The target was heat shock protein 15.

Target sequence: MNANADGVRLDVWLWAARLFKTRSLAKQAIEGGKIEVNDVAPKPARVVHIDDRIRITRGIERMQLRVAAISSSRGPAIQAQALYEETPESREAREKAREMRRLTGAGFDHPPSRPGKHSRRLLREFKEGGR

Starting antibody Fv, numbered sequentially along each chain: VH: QITLKESGPTLVKPTQTLTLTCTFSGFSLSDDSVAASWIRQPPGKALEWLASIWSSDRTYNNPSLKSRLTVTKDTSKNQVVLTMTNMDPVDTATYYCARILQGENGVRTFDVWGQGTLVTVSS VL: DIQMTQSPSSLSTSVGDRVTITCRASQGIKIFLAWYQQKPGKAPKLLIYAANNLQSGVASRFSGSGSGTDFTFTISSLQPEDVATYFCQQMFGSRYTFGQGTKLEIK

Modelled complex:
């Protein structure tokens, strides 16, 4: 059992926090400009510490979080989620985006046999209000 | 066996600087899994965390005390030193040093405490 | 700062009784909550860490539960040696705050 220092490599931490499925995917995200630490684009070997602010683009979702704990081990989801605190603003933005995708039929789901009359009404309402 | 012991003055006048030393044994601050911390307890009141120092020399200070606190370490002497400036009677408290142990999954504990030393600030 | 509100502030009960103490955080702290026992003139002693894990060498009558903002500490059957002040402490992030304590006495 390896004890953690007061910091750990960013790519390891992102994997331990289950923000990426593999360490390699975390490294690719960092190199691809999907990650900012304290508003700066980091290298994969960047050491993160408690209270660092991290912005993550993961697929179509964006997250802003604060590092709450340091770990180099990837545990079950509940333990991994305890390593960070997502900001309320980030959580709200993700929820709104998820609801928008649901309401607008973001999958462009056009069932072959039915017109999207109901979907068109909801979409029209959304575009009209912007809300 | 792990032990920590606080030493330093027990009476300080207002405006003076307090210097306390924590001498420990049974562990080393070169160990990446531990840190040393200072915590105080005014008579009859809640504990208040002051500062922590890690093997990397990274420190975390209670922001409510701002720049009054400095924590340093001397790993070869097994010592951690707290310096607290501009003492005031409200700073009268028992001062403890304690070890932080960081385990797997980022869980931390104050698992071993010193006996504490009462510091009285009075003119 | 994360405020820790502990209740009750004092409690007097009989040997053998079940004791329950609660601690509420002003914001979510996940599982990063510890419970300590402090006897007069002594340093605190760690009893419970990460909300529900019993520290090595601590009697099994002590337990903890909770996550997020609401936490509970329980002594299943009070013993005479359990007279002390008990307090919670959050360890979420880089700053640590303590509850003001619950003084436990025997009737």
């Amino acid at each position: 059992m390896n004890a953690n220092a007061d910091g750990v490599r960013l790519d390891v931490w992102l994997w331990a926090a289950r923000l990426f499925k593999t360490r390699s995917l975390a490294k690719q995200a960092i190199e691809g400009g999907k990650i900012e630490v304290n508003d700066v684009a980091p290298k994969p070997a960047r050491v993160v510490h408690i209270d660092d602010r991290i912005r993550i683009t993961r697929g179509i979702e964006r997250m802003q979080l604060r590092v709450a704990a340091i770990s180099s081990s990837r545990g079950p989801a509940i333990q991994a989620q305890a390593l960070y605190e997502e900001t309320p603003e980030s959580r709200e933005a993700r929820e709104k985006a998820r609801e928008m995708r649901r309401l607008t039929g973001a999958g462009f789901d056009h069932p072959p046999s039915r017109p999207g009359k109901h979907s068109r009404r909801l979409l029209r309402e959304f575009k009209e209000g912007g809300r | 066996q792990i032990t920590l012991k606080e030493s330093g003055p027990t009476l300080v006048k207002p405006t003076q600087t307090l210097t306390l030393t924590c001498t420990f044994s049974g562990f080393s601050l070169s160990d990446d899994s531990v840190a040393a911390s200072w915590i105080r307890q005014p008579p009859g009141k809640a504990l208040e965390w002051l500062a922590s120092i890690w093997s990397s020399d990274r420190t975390y200070n209670n922001p409510s005390l701002k720049s009054r606190l400095t924590v340093t370490k001397d790993t070869s002497k097994n010592q951690v030193v707290l310096t607290m400036t501009n003492m005031d009677p409200v700073d009268t408290a028992t001062y403890y040093c304690a070890r932080i142990l960081q385990g797997e999954n980022g869980v931390r504990t104050f698992d071993v405490w010193g006996q504490g030393t009462l510091v009285t600030v009075s003119s | 700062d994360i405020q820790m509100t502990q209740s009750p502030s004092s409690l007097s009960t009989s040997v053998g009784d079940r004791v329950t103490i609660t601690c509420r955080a002003s914001q979510g702290i996940k599982i990063f909550l510890a419970w300590y026992q402090q006897k007069p003139g002594k340093a605190p002693k760690l009893l419970i860490y990460a909300a529900n894990n019993l520290q090595s060498g601590v009697a099994s009558r002590f337990s903890g539960s909770g996550s997020g903002t609401d936490f509970t500490f329980t002594i299943s059957s009070l013993q005479p040696e359990d007279v002390a002040t008990y307090f919670c402490q959050q360890m979420f992030g880089s700053r640590y705050t303590f509850g003001q304590g619950t003084k436990l006495e025997i009737k």

Nothing here was measured in a binding experiment; all structures and outcomes came from a structure prediction model.

The first step was Q102I/E104L in CDR-H3. VH Gln102 had hydrogen-bonded to the backbone of target Asn4 and Ala5, while VH Glu104 had no consistent contact. The modelled interaction got weaker, so the starting design remained the baseline. Ile102 only grazed Ala5, and Leu104 found no partner. VH Asn105 gained packing against target Gln79, and VH Arg108 a hydrogen bond to the backbone of target Ala68, but these did not compensate. Exposed backbone needs polar partners, so losing the glutamine amide was a plausible cost, although the two mutations were not tested separately.

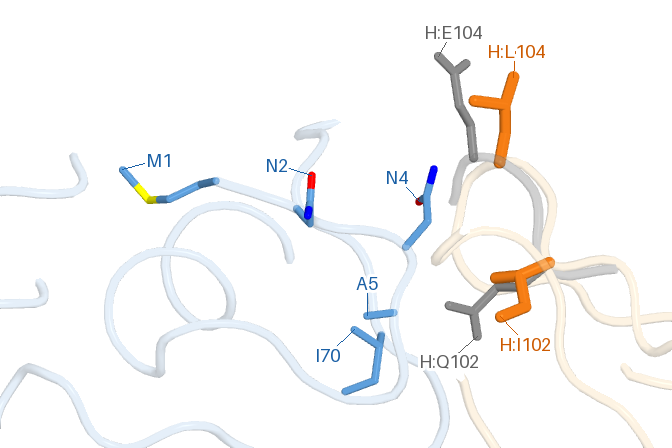
VH Q102I/E104L near target Met1, Asn2, Asn4, Ala5 and Ile70, with old side chains in gray, new ones in orange and target residues in blue. The close-ups each come from a single predicted structure, whose polar contacts are dashed; the text counts only contacts that most of the models share.

Next came G103L/N105I in the same loop. VH Gly103 had lightly brushed target Asn4, and VH Asn105 had hydrogen-bonded to target Gln79. The pair was predicted to destabilize the complex severely and was dropped. The model could not place the antibody reliably, leaving no new contacts to interpret. Isoleucine cannot reproduce an amide's hydrogen bonds, and replacing glycine restricts a loop's shape, but either explanation was speculative.

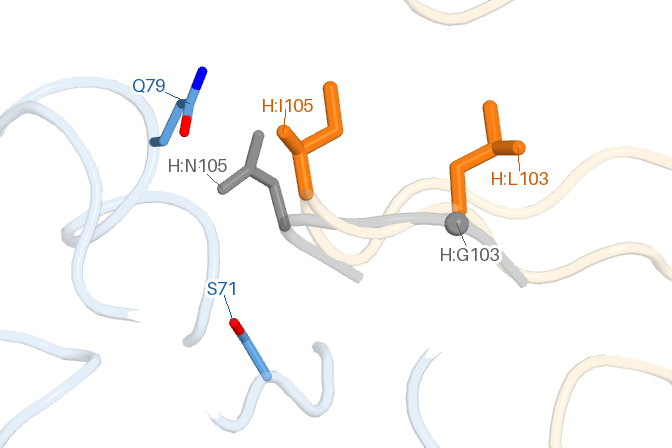
VH G103L/N105I with target Ser71 and Gln79.

The third step combined VH N105D with VL K30Y. Asn105 had its bond to target Gln79, while Lys30, in CDR-L1, had hydrogen-bonded to the backbone of target Gln81 and Tyr84 and rested against Ala82. The modelled interaction became much weaker, and the baseline stood. Asp105 made only glancing contact with target Ile70 and Gln79. Tyr30 lay against target Ile78 and Ala82 without the lysine's bonds, and VH Tyr60 picked up contacts with target Ile50. Both mutations removed nitrogen donors, and giving up polar contacts at two sites around the same target helix may have cost more than the new packing returned.

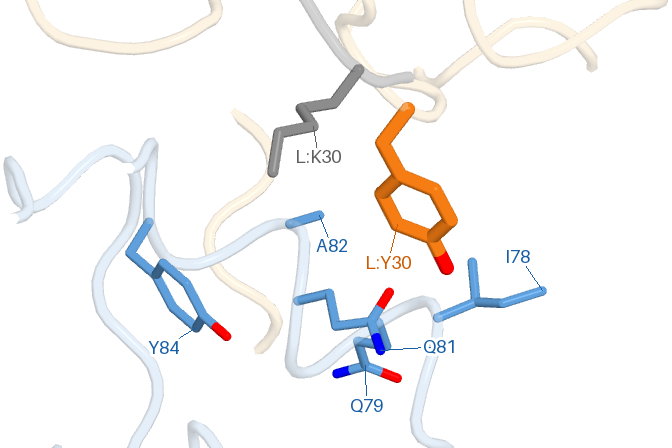
VL K30Y beside target Ile78, Gln79, Gln81, Ala82 and Tyr84.

VH W54Y/G103L followed. Trp54, in CDR-H2, had leaned on target Asp6, and Gly103 had just reached target Asn4. This combination was predicted to stabilize the complex, and it became the baseline. Tyr54 packed against both Ala5 and Asp6 of the target, whereas Leu103 merely skimmed Asn2. VH Ser33 now also met target Asn2, and VH Tyr60 packed against target Ile50 and bonded to its backbone, though VH Gln102 lost its bond to Ala5. The smaller ring may have let the target's N-terminal segment settle more snugly, but neither mutation could be credited alone. Since leucine was acceptable at 103 here, N105I became the likelier culprit in the second step.

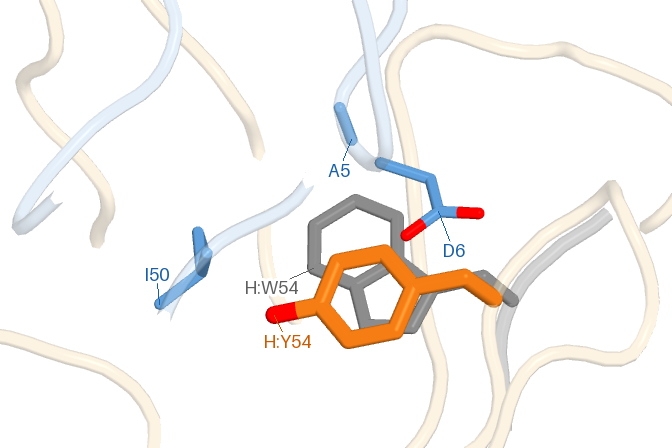
VH W54Y with target Ala5, Asp6 and Ile50.

On that background, step five tried Y54L/R58Q in CDR-H2, where VH Tyr54 had covered target Ala5 and Asp6 and VH Arg58 had lain against target His49. The result was a weaker modelled interaction, and neither mutation was kept. Leu54 retained only Asp6, and Gln58 hardly reached His49. New contacts appeared with target Asn2, Asp6 and Ser71, but VH Tyr60 stopped packing against target Ile50, and VH Asn105 and Arg108 lost their bonds to target Gln79 and Ala68. A flat ring and a long arginine probably filled this region better than their shorter replacements.

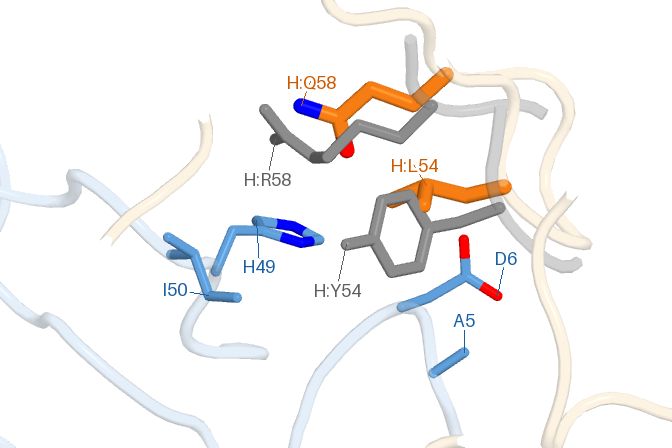
VH Y54L/R58Q near target Ala5, Asp6, His49 and Ile50.

Step six, VH R58Q/N105S, altered the arginine next to target His49 and the asparagine bonded to target Gln79. The model predicted destabilization, so the baseline was unchanged. Gln58 again made scant contact with His49, and Ser105 touched Gln79 without a hydrogen bond. VH Glu104 gained bonds to target Ser71 and Ser73, which evidently fell short of making up the difference. Two setbacks sharing R58Q suggested that the arginine's reach mattered, though each included another mutation.

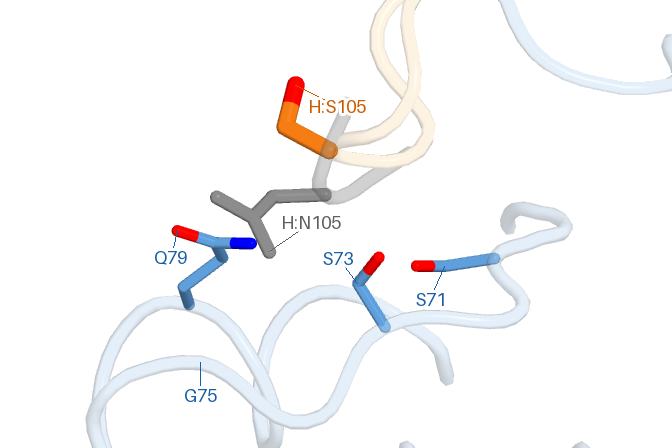
VH N105S with target Ser71, Ser73, Gly75 and Gln79.

A single mutation came next, VL F32D, at a CDR-L1 phenylalanine that had rested on target Ala82. The modelled interaction was about as strong as before, and the phenylalanine stayed. Asp32 scarcely contacted Ala82, and VH Ser33 lost its packing against target Asn2. Trading an aromatic ring for a small charged group is drastic chemistry, so the ring apparently contributed little in this setting.

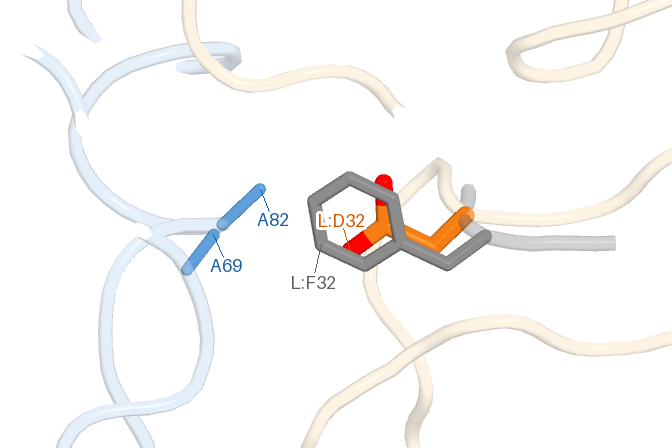
VL F32D beside target Ala69 and Ala82.

Step eight moved one position along to VL I31F, where the isoleucine had made no lasting contact with the target. The modelled interaction got stronger, and the mutation joined VH W54Y/G103L in the baseline. Phe31 packed against Gln79 and Ala82 on the target helix. With only one residue changed, the gain could be assigned to it. The larger ring probably bridged a gap that isoleucine could not, covering the alanine methyl group and the nonpolar part of the glutamine.

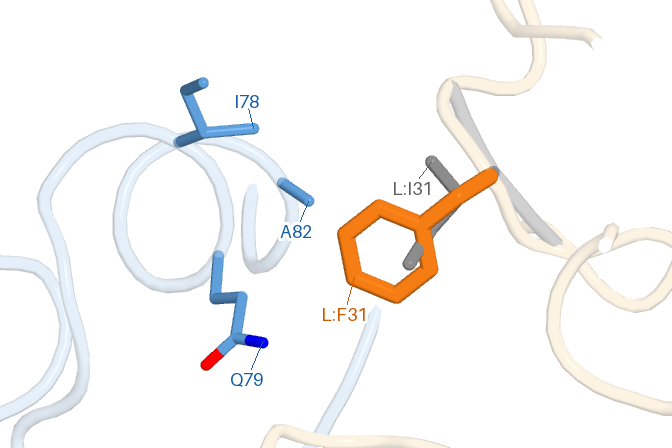
VL I31F with target Ile78, Gln79 and Ala82.

VH E104D was then paired with VL M91Q. In the new baseline, Glu104 had packed against target Met1 and shared a backbone-to-backbone hydrogen bond with it, while Met91 in CDR-L3 had no regular target partner. Predicted stability hardly moved, and the pair was set aside. Asp104 kept both Met1 contacts and added a bond from its backbone to target Ser71; Gln91 remained unengaged. VH Asn105 lost its contacts with target Gln79, suggesting that these were either dispensable or offset by the new bond.

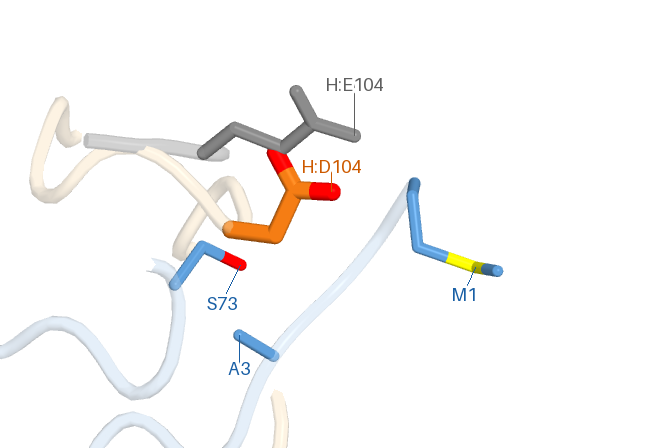
VH E104D near target Met1, Ala3 and Ser73.

Step ten was VH D32S/E104D. Asp32, in CDR-H1, had hydrogen-bonded to and packed against target Asn4, and its backbone had paired with that of target Ala5. Glu104 had held target Met1 as before. The mutations were predicted neither to stabilize nor to destabilize the complex appreciably, and were not adopted. Ser32 kept only the backbone bond, and Asp104 only the packing against Met1. The lost contacts may have been exposed enough for water to replace them cheaply.

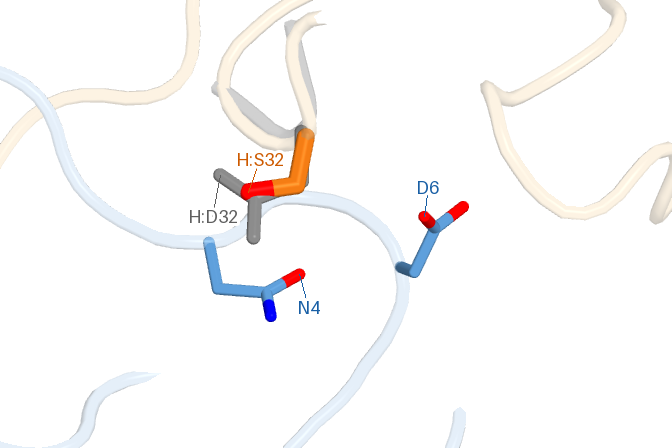
VH D32S with target Asn4 and Asp6.

VL Y96F removed the hydroxyl from a CDR-L3 tyrosine that had no persistent contact with the target. The modelled interaction stayed essentially level, leaving the baseline in place. Phe96 did not engage the target either, consistent with a hydroxyl that had little role at the interface. The bond from VH Arg108 to the backbone of target Ala68 disappeared without an evident penalty.

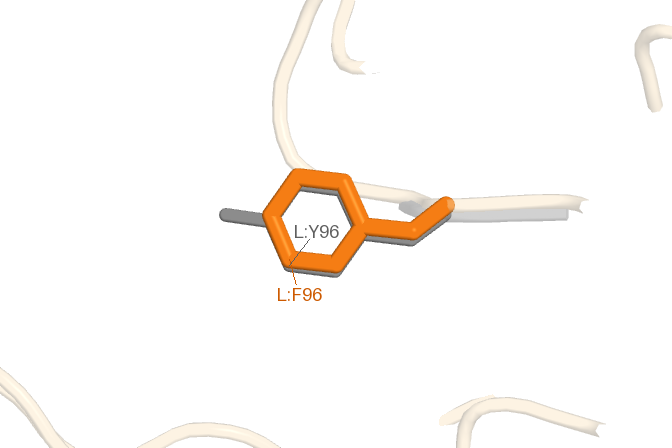
VL Y96F, with no target residue near enough to be drawn.

Step twelve returned to CDR-H2 with S56T/R58S. VH Ser56 had hydrogen-bonded to target Asp6 through both its backbone and its side chain, and VH Arg58 had flanked target His49. A large destabilization was predicted, and both mutations were rejected. Thr56 only brushed Asp6 and His49, and Ser58 was left at the fringe of His49. The antibody shifted on the target, with VH Asp32 losing its bond to target Asn4 and VH Gln102 losing contacts with target Ala3 and Asn4. Threonine's extra methyl group may have spoiled the geometry around the aspartate, while serine lacked arginine's reach. Their shares of the damage could not be separated.

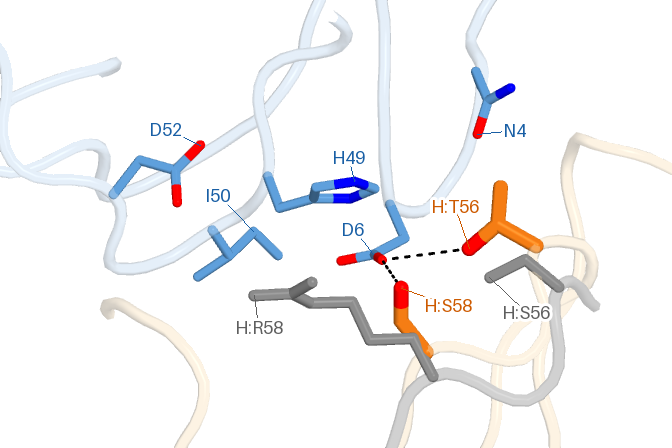
VH S56T/R58S among target Asn4, Asp6, His49, Ile50 and Asp52.

VH D32S was then tested alone, replacing the aspartate that had contacted target Asn4 and the backbone of Ala5. There was no appreciable change in the modelled interaction, so Asp32 was retained. Serine again gave up Asn4 and preserved the bond to Ala5. That bond used only main-chain atoms, which probably explained why the side chain could be exchanged.

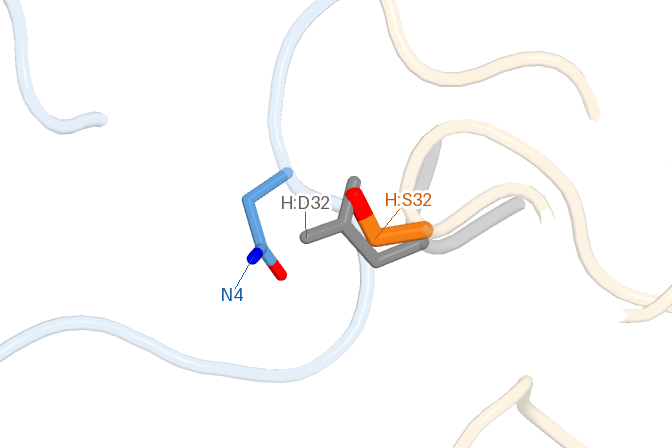
VH D32S beside target Asn4.

VL F92W enlarged a CDR-L3 ring that had sat against target Ala68 and Glu85. The complex was predicted to be about equally stable, and the baseline kept phenylalanine. Trp92 preserved both contacts and added a hydrogen bond to the backbone of target Ala82. However, VL Lys30 lost its bonds to target Gln81 and Tyr84, and VH Arg108 its bond to target Ala68. The gain and the losses may simply have cancelled.

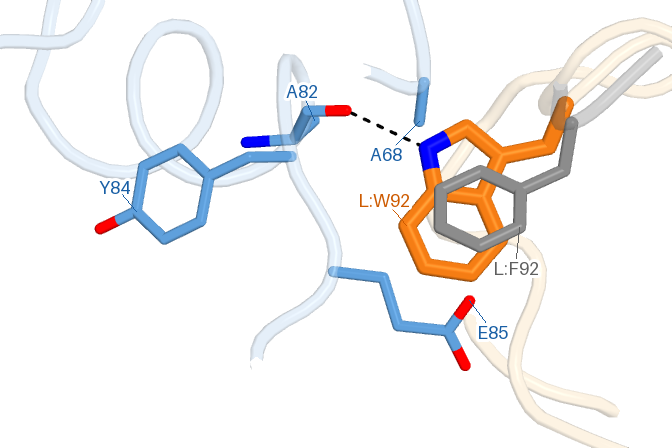
VL F92W with target Ala68, Ala82, Tyr84 and Glu85.

Step fifteen combined VH D32S with VL R95K. Asp32 had engaged target Asn4 and Ala5, while Arg95 in CDR-L3 had no sustained target contact. The modelled interaction came out much the same, and neither mutation was carried forward. Ser32 kept just the backbone bond to Ala5, and Lys95 found no partner, as seemed reasonable for a swap that preserved charge outside the contact surface.

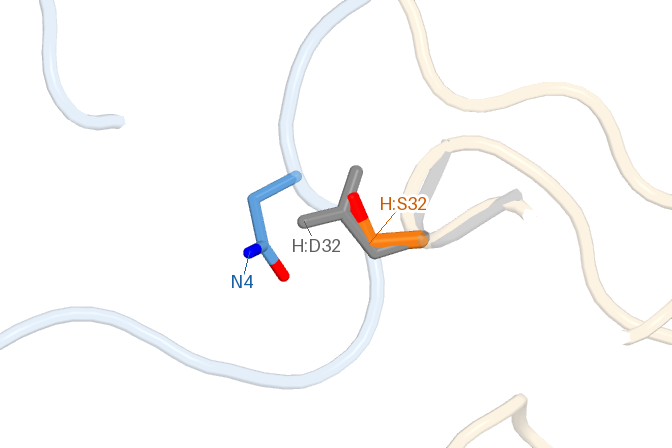
VH D32S shown with target Asn4.

The best design overall carried VH W54Y/G103L and VL I31F. Its modelled interaction was far stronger than that of the starting Fv, and its interface was predicted with confidence.

Final design: VH: QITLKESGPTLVKPTQTLTLTCTFSGFSLSDDSVAASWIRQPPGKALEWLASIYSSDRTYNNPSLKSRLTVTKDTSKNQVVLTMTNMDPVDTATYYCARILQLENGVRTFDVWGQGTLVTVSS VL: DIQMTQSPSSLSTSVGDRVTITCRASQGIKFFLAWYQQKPGKAPKLLIYAANNLQSGVASRFSGSGSGTDFTFTISSLQPEDVATYFCQQMFGSRYTFGQGTKLEIK

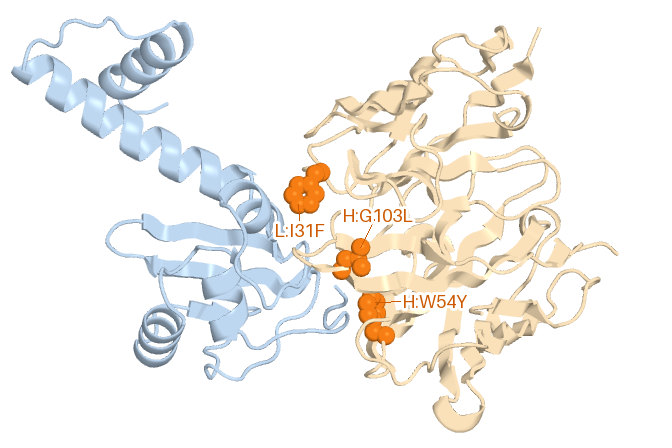
The whole final complex, with the target in pale blue, the antibody in pale orange and the side chains of VH W54Y/G103L and VL I31F as orange spheres.

Taken together, the predictions favored a binder that held the target's N-terminal segment and His49 region with VH while covering the helix around Gln79 and Ala82 with VL. In CDR-H2, that meant tyrosine at 54 against target Ala5 and Asp6, a small hydrogen-bonding serine at 56 for Asp6, and a long arginine at 58 against His49. In CDR-H3, the favored designs kept amides at 102 and 105, facing the target backbone and Gln79 respectively, and accommodated leucine at 103. All these preferences rested on paired mutations. The clearest individual gain was an aromatic ring at VL 31, next to a lysine at VL 30 that could donate hydrogen bonds to the target backbone.

The predictions were largely indifferent to the replacements tried at VH 32 and VL 32, 91, 92, 95 and 96, and to aspartate at VH 104. The combinations they disfavored were those that shortened VH Arg58, branched VH Ser56, put leucine at VH 54 or tyrosine at VL 30, or gave up the amides at VH 102 and 105.